Side-chain replacements in a minibinder against a DUF2059 protein

The target was a DUF2059 domain-containing protein from Gammaproteobacteria: MKKSLTALLLGASLLTLPAMAGEVDRRAQVEELLNAMKADSLMDSIYSQMDGMMQQMAAQLQVKDSEREQFTAYTQKVIQLITDEMGWNKIKGPMVDIYVNNYSEKELADMLAFYRSESGQSMVNKMPAVMQQSMQYTMGMMQQLTPKIQAMSQEFQQQLQASREQAQSSKQ

The starting design was a minibinder of 71 residues: GKAELAVAIIEASLKAQKAEKEVIEFYKEYEKSKGKGGKEKEAAEKLVEKINNYILAEFKVYFLIPYLILS

This is the structural model for those sequences.
């Protein structure tokens, strides 16, 4: 038996082992990446901000003191249900699958190195505040745009109505 | 890409603003309906529906903004 044939068969077997180890390693890398990103804490901050938003709504509506506790209890119950069903424990598995399927081992390693760096950790720790400020700015922009869009829509509706009336009059 | 994500955030924000306005409107209708029996119950049910819609719409906005910042 030729030694070169035996070496070829062993080489083929070794090529399959690194591929399987690479996929297992990428799942472990993604879990470490998501931990370094503090993805669970980010999800918790979203739920906290939703609670604050609903309390601001209650104040805006001037909900009577006698109904304020019922309003808060209900909205917190709905938010809690959403967090129980969409919380990190439910989302983590699918998120790991998404990252493994879309990023290479090198990309995951580079991302992990970034999020473990001083700047990466600073970004992670500041993300809840940046998210809240970004939300306030975007909603502020939308509030200023809404009346302009409404005016444009009313003008367009008037143009469509005038065209319909003109077409009906020309038939007479 | 980033342009599609920005459009999705704008659309989600507009829906959240509409849902917010509906809560305000239906809370006023609920307040007017107090003491009117079946109309009060109907108005309360509609108000709860609008509150649920607002909470869900705001969750969508809160989930989209980090993707824009991180991308």
């Amino acid at each position: 038996m030729k030694k070169s044939l035996t070496a070829l068969l062993l080489g083929a077997s070794l090529l399959t082992l690194p591929a399987m180890a690479g996929e297992v390693d990428r799942r472990a890398q993604v879990e470490e990446l998501l931990n370094a990103m503090k993805a669970d804490s980010l999800m918790d901050s979203i739920y906290s901000q939703m609670d604050g938003m609903m309390q601001q709504m209650a104040a805006q509506l001037q909900v009577k003191d006698s109904e304020r506790e019922q309003f808060t209890a209900y909205t917190q119950k709905v938010i809690q249900l959403i967090t129980d069903e969409m919380g990190w424990n439910k989302i983590k598995g699918p998120m790991v699958d998404i990252y493994v399927n879309n990023y290479s081992e090198k990309e995951l390693a580079d991302m992990l190195a970034f999020y473990r760096s001083e700047s990466g950790q600073s970004m992670v720790n500041k993300m809840p505040a940046v998210m809240q400020q970004s939300m306030q700015y975007t909603m502020g922009m939308m509030q200023q745009l809404t009346p302009k869009i409404q005016a444009m829509s009313q003008e367009f509706q008037q143009q469509l109505q005038a065209s319909r009336e003109q077409a009906q009059s020309s038939k007479q | 890409g980033k342009a599609e994500l920005a459009v999705a955030i704008i659309e989600a924000s507009l829906k959240a603003q509409k849902a917010e306005k509906e809560v305000i409107e239906f809370y006023k209708e609920y307040e007017k309906s107090k003491g009117k029996g079946g109309k009060e119950k109907e108005a309360a049910e509609k108000l709860v529906e609008k509150i649920n819609n607002y909470i869900l719409a705001e969750f969508k906005v809160y989930f989209l903004i980090p993707y824009l910042i991180l991308s």

The site was mostly helical and rich in methionine. The binder's second helix lay along a nonpolar surface that included target Ile46, Met50, Met54, Phe71 and Ile82. Its first helix reached target Met142, Met57 and Leu61, and the connecting loop approached the target's charged Lys64 and Glu67.

Every structure here was predicted, and every statement about binding was inferred from those models, with nothing measured. Each mutant was made from the best design so far, called the baseline, and compared with it.

The first mutant, I55H in the binder's second helix, was expected to reduce affinity. Ile55 had rested against target Met54, Thr75 and Val78, and with histidine there the binder could not be placed reliably. That left no new contacts to inspect, but a polar ring was plausibly a poor substitute for a branched hydrocarbon in such nonpolar surroundings.

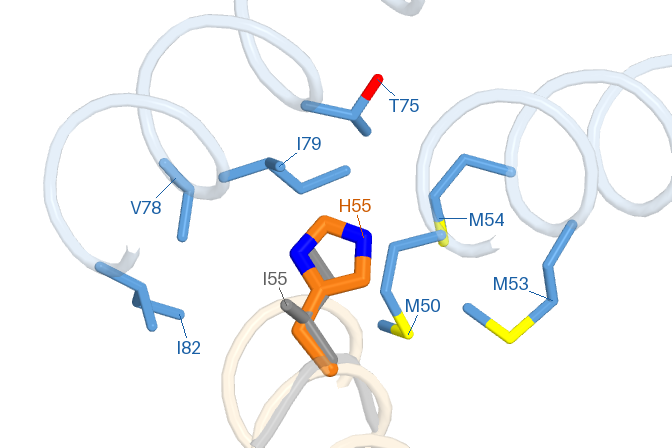
I55H is overlaid on the earlier pose, with the old side chain gray, the new one orange, and target residues including Met54, Thr75 and Val78 blue. Throughout, dashed lines are the polar contacts of just the one model drawn; the discussion ignores those that don't recur across predictions.

In the first helix, S13A was expected to leave affinity about the same. Serine and alanine both touched target Met142, which suggested that the hydroxyl added little to this contact. The baseline kept its serine.

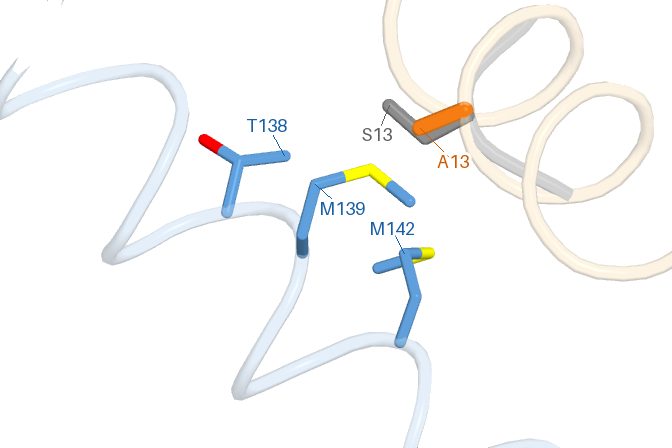
S13A is shown with target Thr138, Met139 and Met142.

A longer side chain at that position, S13M, also made little difference to predicted affinity. Methionine met target Thr138 instead of Met142, while binder Phe63 lost touch with target Ile46. The added bulk seemed to redistribute contacts without improving the overall fit.

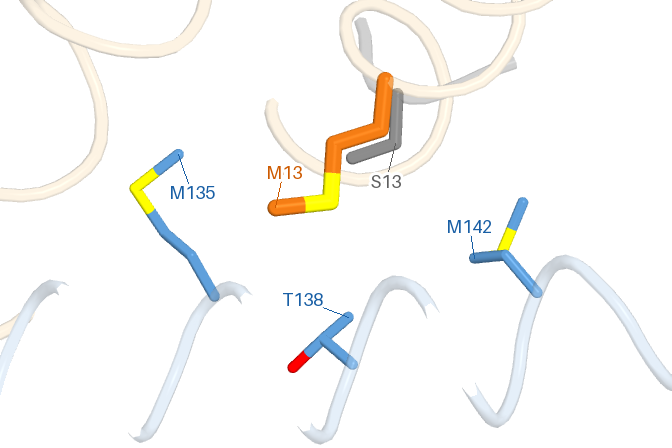
S13M appears beside target Met135, Thr138 and Met142.

One turn along, Q17H was expected to keep affinity level. Like glutamine, histidine lay against target Met142 and Gln143 and hydrogen-bonded to Thr146, and its ring also leaned on that threonine. Elsewhere, target Met86 passed from binder Phe63 to Phe59, and some packing against target Met50 and Ile79 was lost. Histidine apparently filled much the same role as glutamine.

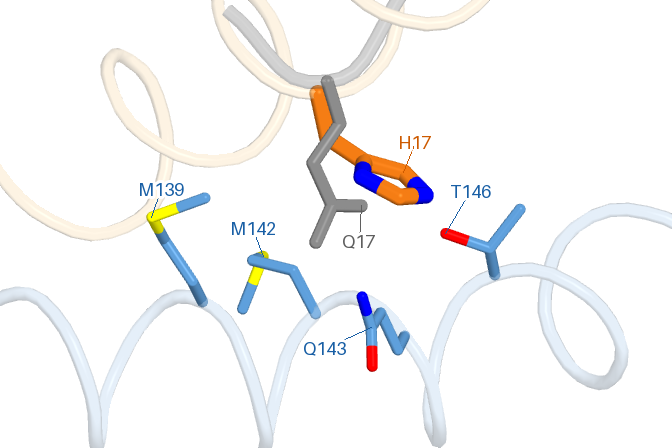
Q17H is drawn with target Met139, Met142, Gln143 and Thr146.

For Y54F, in the second helix, no appreciable change in affinity was expected. The ring kept its contacts with target Met54 and Met57 and added Met53. Methionine packs well against aromatic faces, so the ring probably mattered more than the hydroxyl. The starting design remained the baseline.

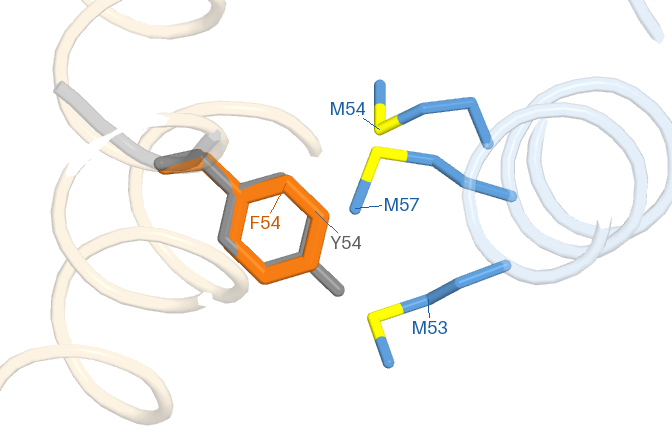
Y54F is shown among target Met53, Met54 and Met57.

Further down the second helix, Y62K was expected to enhance affinity greatly, and it became the new baseline. Tyrosine had contacted target Ile46, Gln49, Met50 and Met135, and lysine kept all but Met135. The first helix changed partners too: binder Ile9 gained target Met135, while binder Ser13 and Gln17 moved from target Met142 to Met139, and Gln17 gave up its hydrogen bond to target Thr146.

No salt bridge appeared for the lysine. One possible reading was that its slim hydrocarbon stem preserved the local packing, while removing the bulky ring let the first helix settle differently against the target.

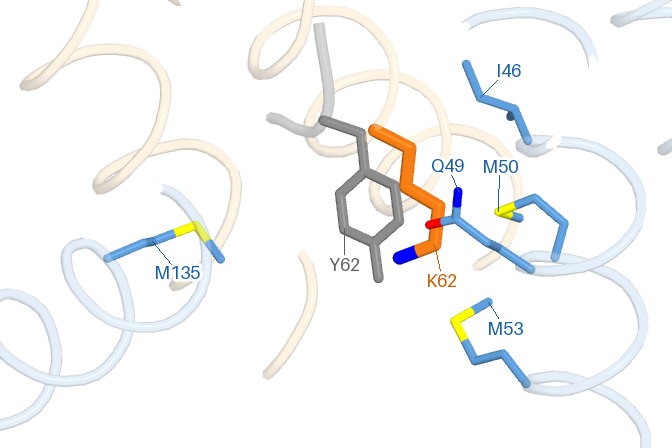
Y62K appears with target Ile46, Gln49, Met50 and Met135.

With Lys62 now in place, F59L was expected to reduce affinity. Binder Phe59, in the middle of the second helix, had reached target Ile46, Met50, Ile79, Ile82 and Thr83, whereas leucine reached only Met50 and Ile82. Binder Ile55 also lost target Thr75, and binder Glu58 lost target Met50. Leucine was still hydrophobic, but it seemed too small to span this pocket, and Phe59 stayed.

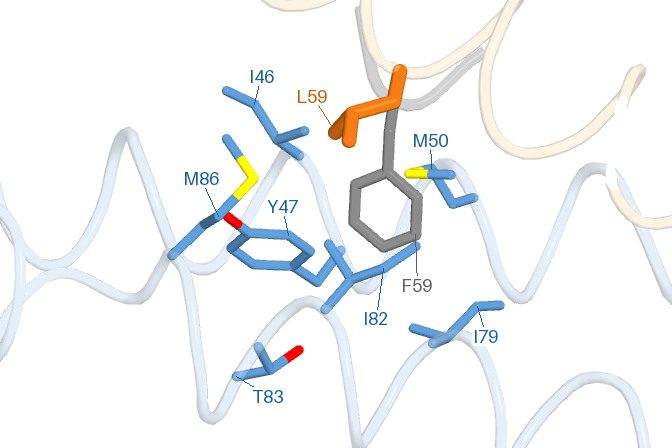
F59L is drawn amid target Ile46, Met50, Ile79, Ile82 and Thr83.

Near the binder's C-terminus, I69F left predicted affinity essentially unchanged. Isoleucine had touched target Met127 and Met131, while phenylalanine touched only Met127, and binder Phe59 lost target Thr83. The larger ring was accommodated but found no new partner.

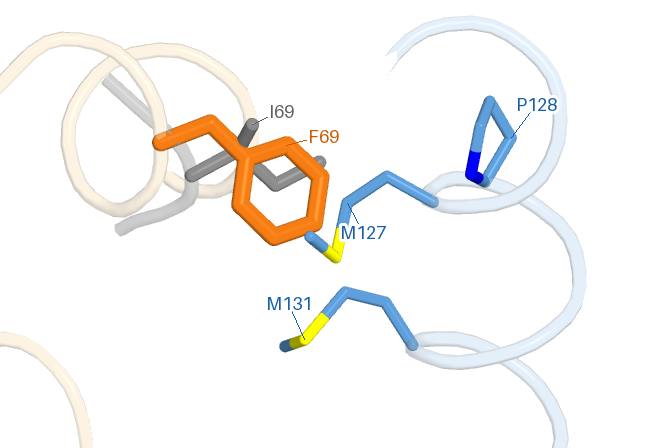
I69F is shown beside target Met127, Pro128 and Met131.

Back in the first helix, Q17E was expected neither to enhance nor to reduce affinity. Glutamate reproduced both the packing against target Met139 and the hydrogen bond to target Gln143. The two side chains have similar shapes and both accept hydrogen bonds, which probably explained the tolerance.

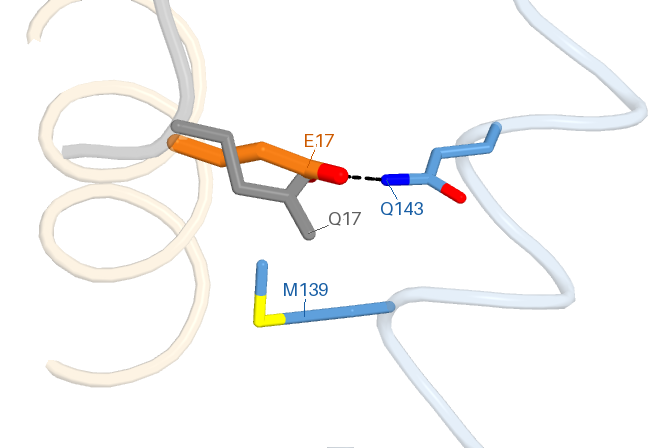
Q17E appears with target Met139 and Gln143.

The replacement L70M, at the end of the second helix, had little effect on expected affinity. Leucine had sat against target Met37, with a backbone hydrogen bond to target Tyr99. Methionine only grazed target Met37 and Met127, so leucine's exact contacts did not appear essential.

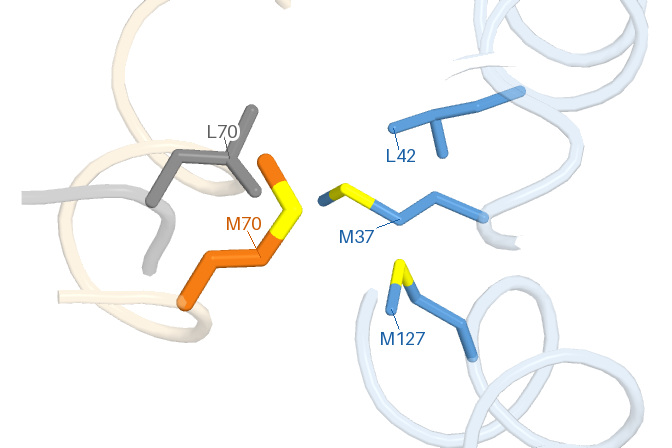
L70M is shown near target Met37, Leu42 and Met127, with the old binder overlaid on the new pose.

Enlarging a ring in the first helix, Y27W, was expected to leave affinity where it was. Tryptophan covered target Leu61 and Val63 just as tyrosine had, gaining no partners with its extra surface. Binder Lys34 was no longer close to the like charge of target Lys64, but that brought no evident benefit.

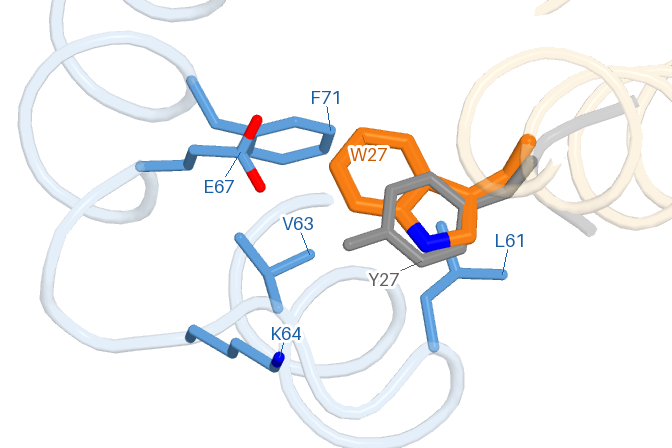
Y27W is drawn with target Leu61, Val63, Lys64 and Glu67.

The mutant L68Y likewise matched the baseline in predicted affinity. Either side chain, late in the second helix, rested on target Met131, although binder Ile55 lost target Met50 in the mutant. This patch seemed to accept an aliphatic or an aromatic partner.

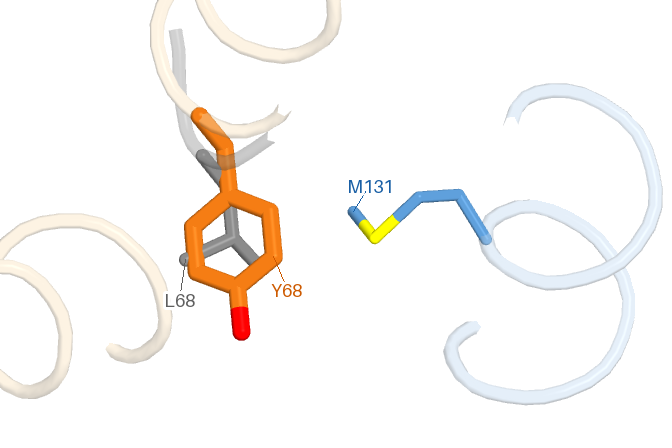
L68Y appears next to target Met131.

L70Q, at the tip of the same helix, was expected to reduce affinity. Glutamine lost leucine's contacts with target Met37 and Tyr99 and merely brushed Met127. Binder Pro66 shifted from target Met43 to Met131, and binder Ile9 and Ser13 lost target Met135 and Met139, respectively. Since methionine had been tolerated here with similarly faint contacts, the likelier cause was glutamine's polarity or the wider rearrangement that came with it. Leu70 was retained.

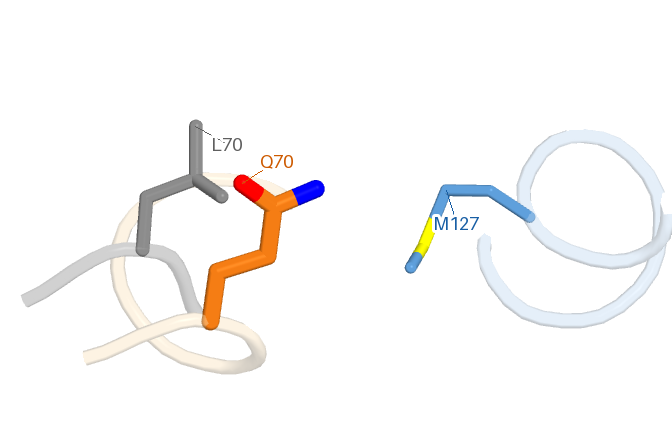
L70Q is shown with target Met127, the old binder superimposed on the new pose.

Earlier in the second helix, I51T was also expected to reduce affinity. Isoleucine had pressed against the ring of target Phe71, whereas threonine made only glancing contact with target Met54 and Thr75. Binder Ile55 lost target Met50 as well. Threonine kept the branched shape, but was probably too short and polar to cover the aromatic surface.

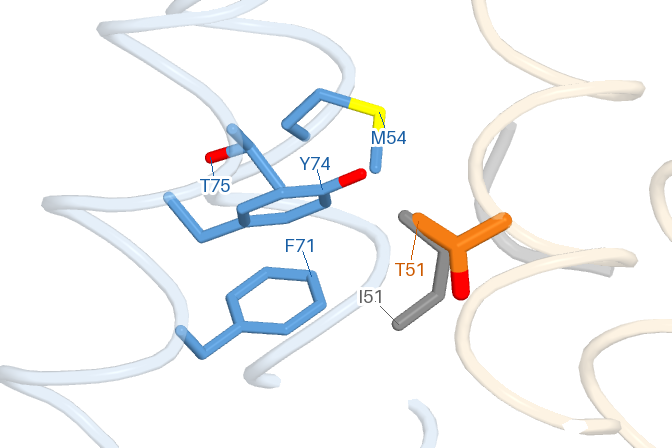
I51T is drawn among target Met54, Phe71, Tyr74 and Thr75.

A charge reversal in the binder's loop, K34E, produced no clear change in expected affinity. Lysine had formed a salt bridge with target Glu67 while lying near target Lys64, and glutamate paired with Lys64 instead. Binder Phe59 also lost target Thr83. Exchanging one salt bridge for another appeared to be an even trade.

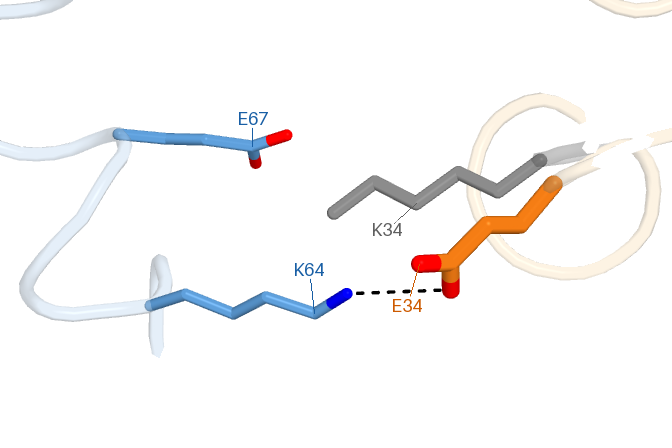
K34E appears with target Lys64 and Glu67.

Y30F, near the end of the first helix, was expected to preserve affinity. Removing the hydroxyl removed a hydrogen bond to target Glu67, and phenylalanine found no consistent contact with the target. That bond apparently contributed little, perhaps because water could satisfy the glutamate equally well.

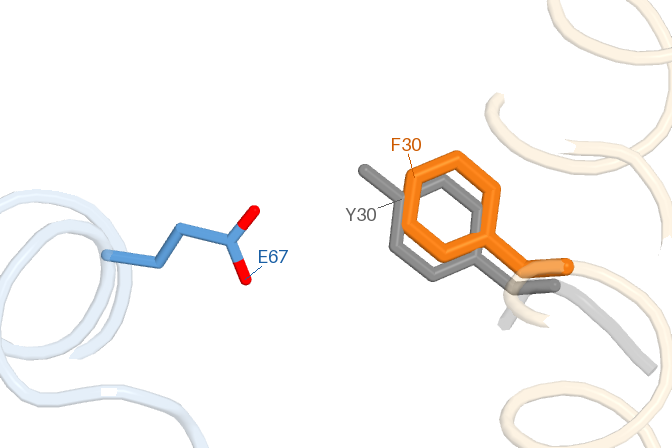
Y30F is shown alongside target Glu67.

In the second helix, P66F was expected to enhance affinity, and it joined Lys62 in the baseline. Proline had touched target Leu42 and Met43, and phenylalanine kept both while extending to Ala39 and Trp88. Binder Phe63 gained target Ile82, although binder Phe59 lost target Thr83. The ring probably filled nonpolar space beyond proline's reach. Restoring a backbone amide hydrogen may also have steadied the helix, and this mutant could not separate the two effects.

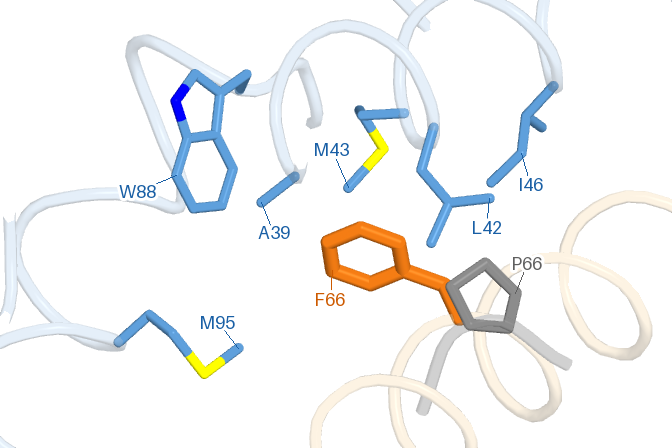
P66F is drawn with target Ala39, Leu42, Met43 and Trp88.

Next door, I65K was expected to leave the affinity of this new baseline much the same. Isoleucine had contacted target Met135, while lysine lay along target Met131 and hydrogen-bonded to Gln132. The new interactions seemed only to offset the lost one, so Ile65 stayed.

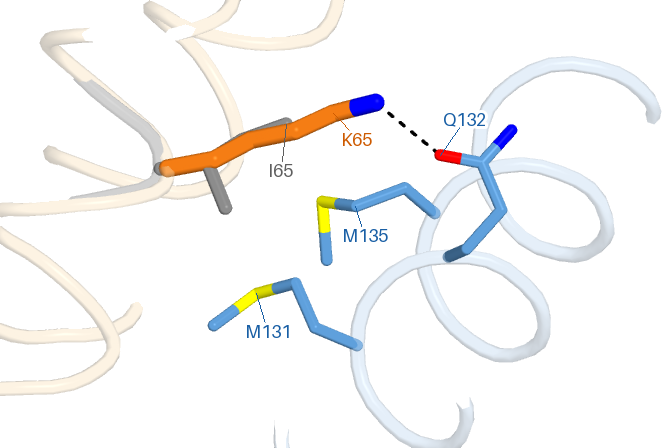
I65K appears beside target Met131, Gln132 and Met135.

The best design of the series carried Y62K and P66F, which together were expected to enhance affinity greatly over the start, and its interface was predicted with confidence. Its sequence was: GKAELAVAIIEASLKAQKAEKEVIEFYKEYEKSKGKGGKEKEAAEKLVEKINNYILAEFKVKFLIFYLILS

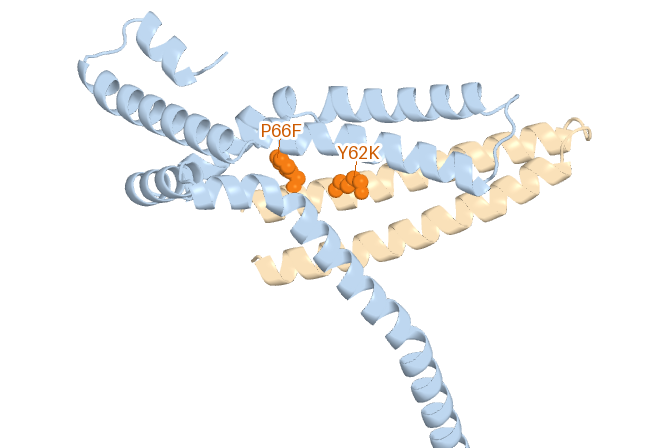
The whole final complex is shown with the target pale blue, the binder pale orange, and the side chains from Y62K and P66F as orange spheres.

Overall, the predictions favored a binder whose second helix filled the target's methionine-rich surface with nonpolar side chains of suitable size. That meant isoleucine at binder position 51 against target Phe71, isoleucine at 55 against target Met54 and Val78, and phenylalanine at 59 among target Ile46, Ile79 and Ile82. They also favored phenylalanine over proline at 66, reaching toward target Trp88, and leucine or methionine at 70. Bulk was not always preferred, because at 62, beside target Gln49 and Met50, a slender lysine ranked far above tyrosine.

The replacements to avoid, by these predictions, were polar side chains at binder positions 51, 55 and 70, and a smaller one at 59. Larger rings at 27, 68 and 69 offered no advantage, and neither did the changes tried at 13, 17, 30, 34, 54 and 65. Modelled affinity appeared to depend more on how well the second helix fitted than on the hydrogen bonds and charges around it.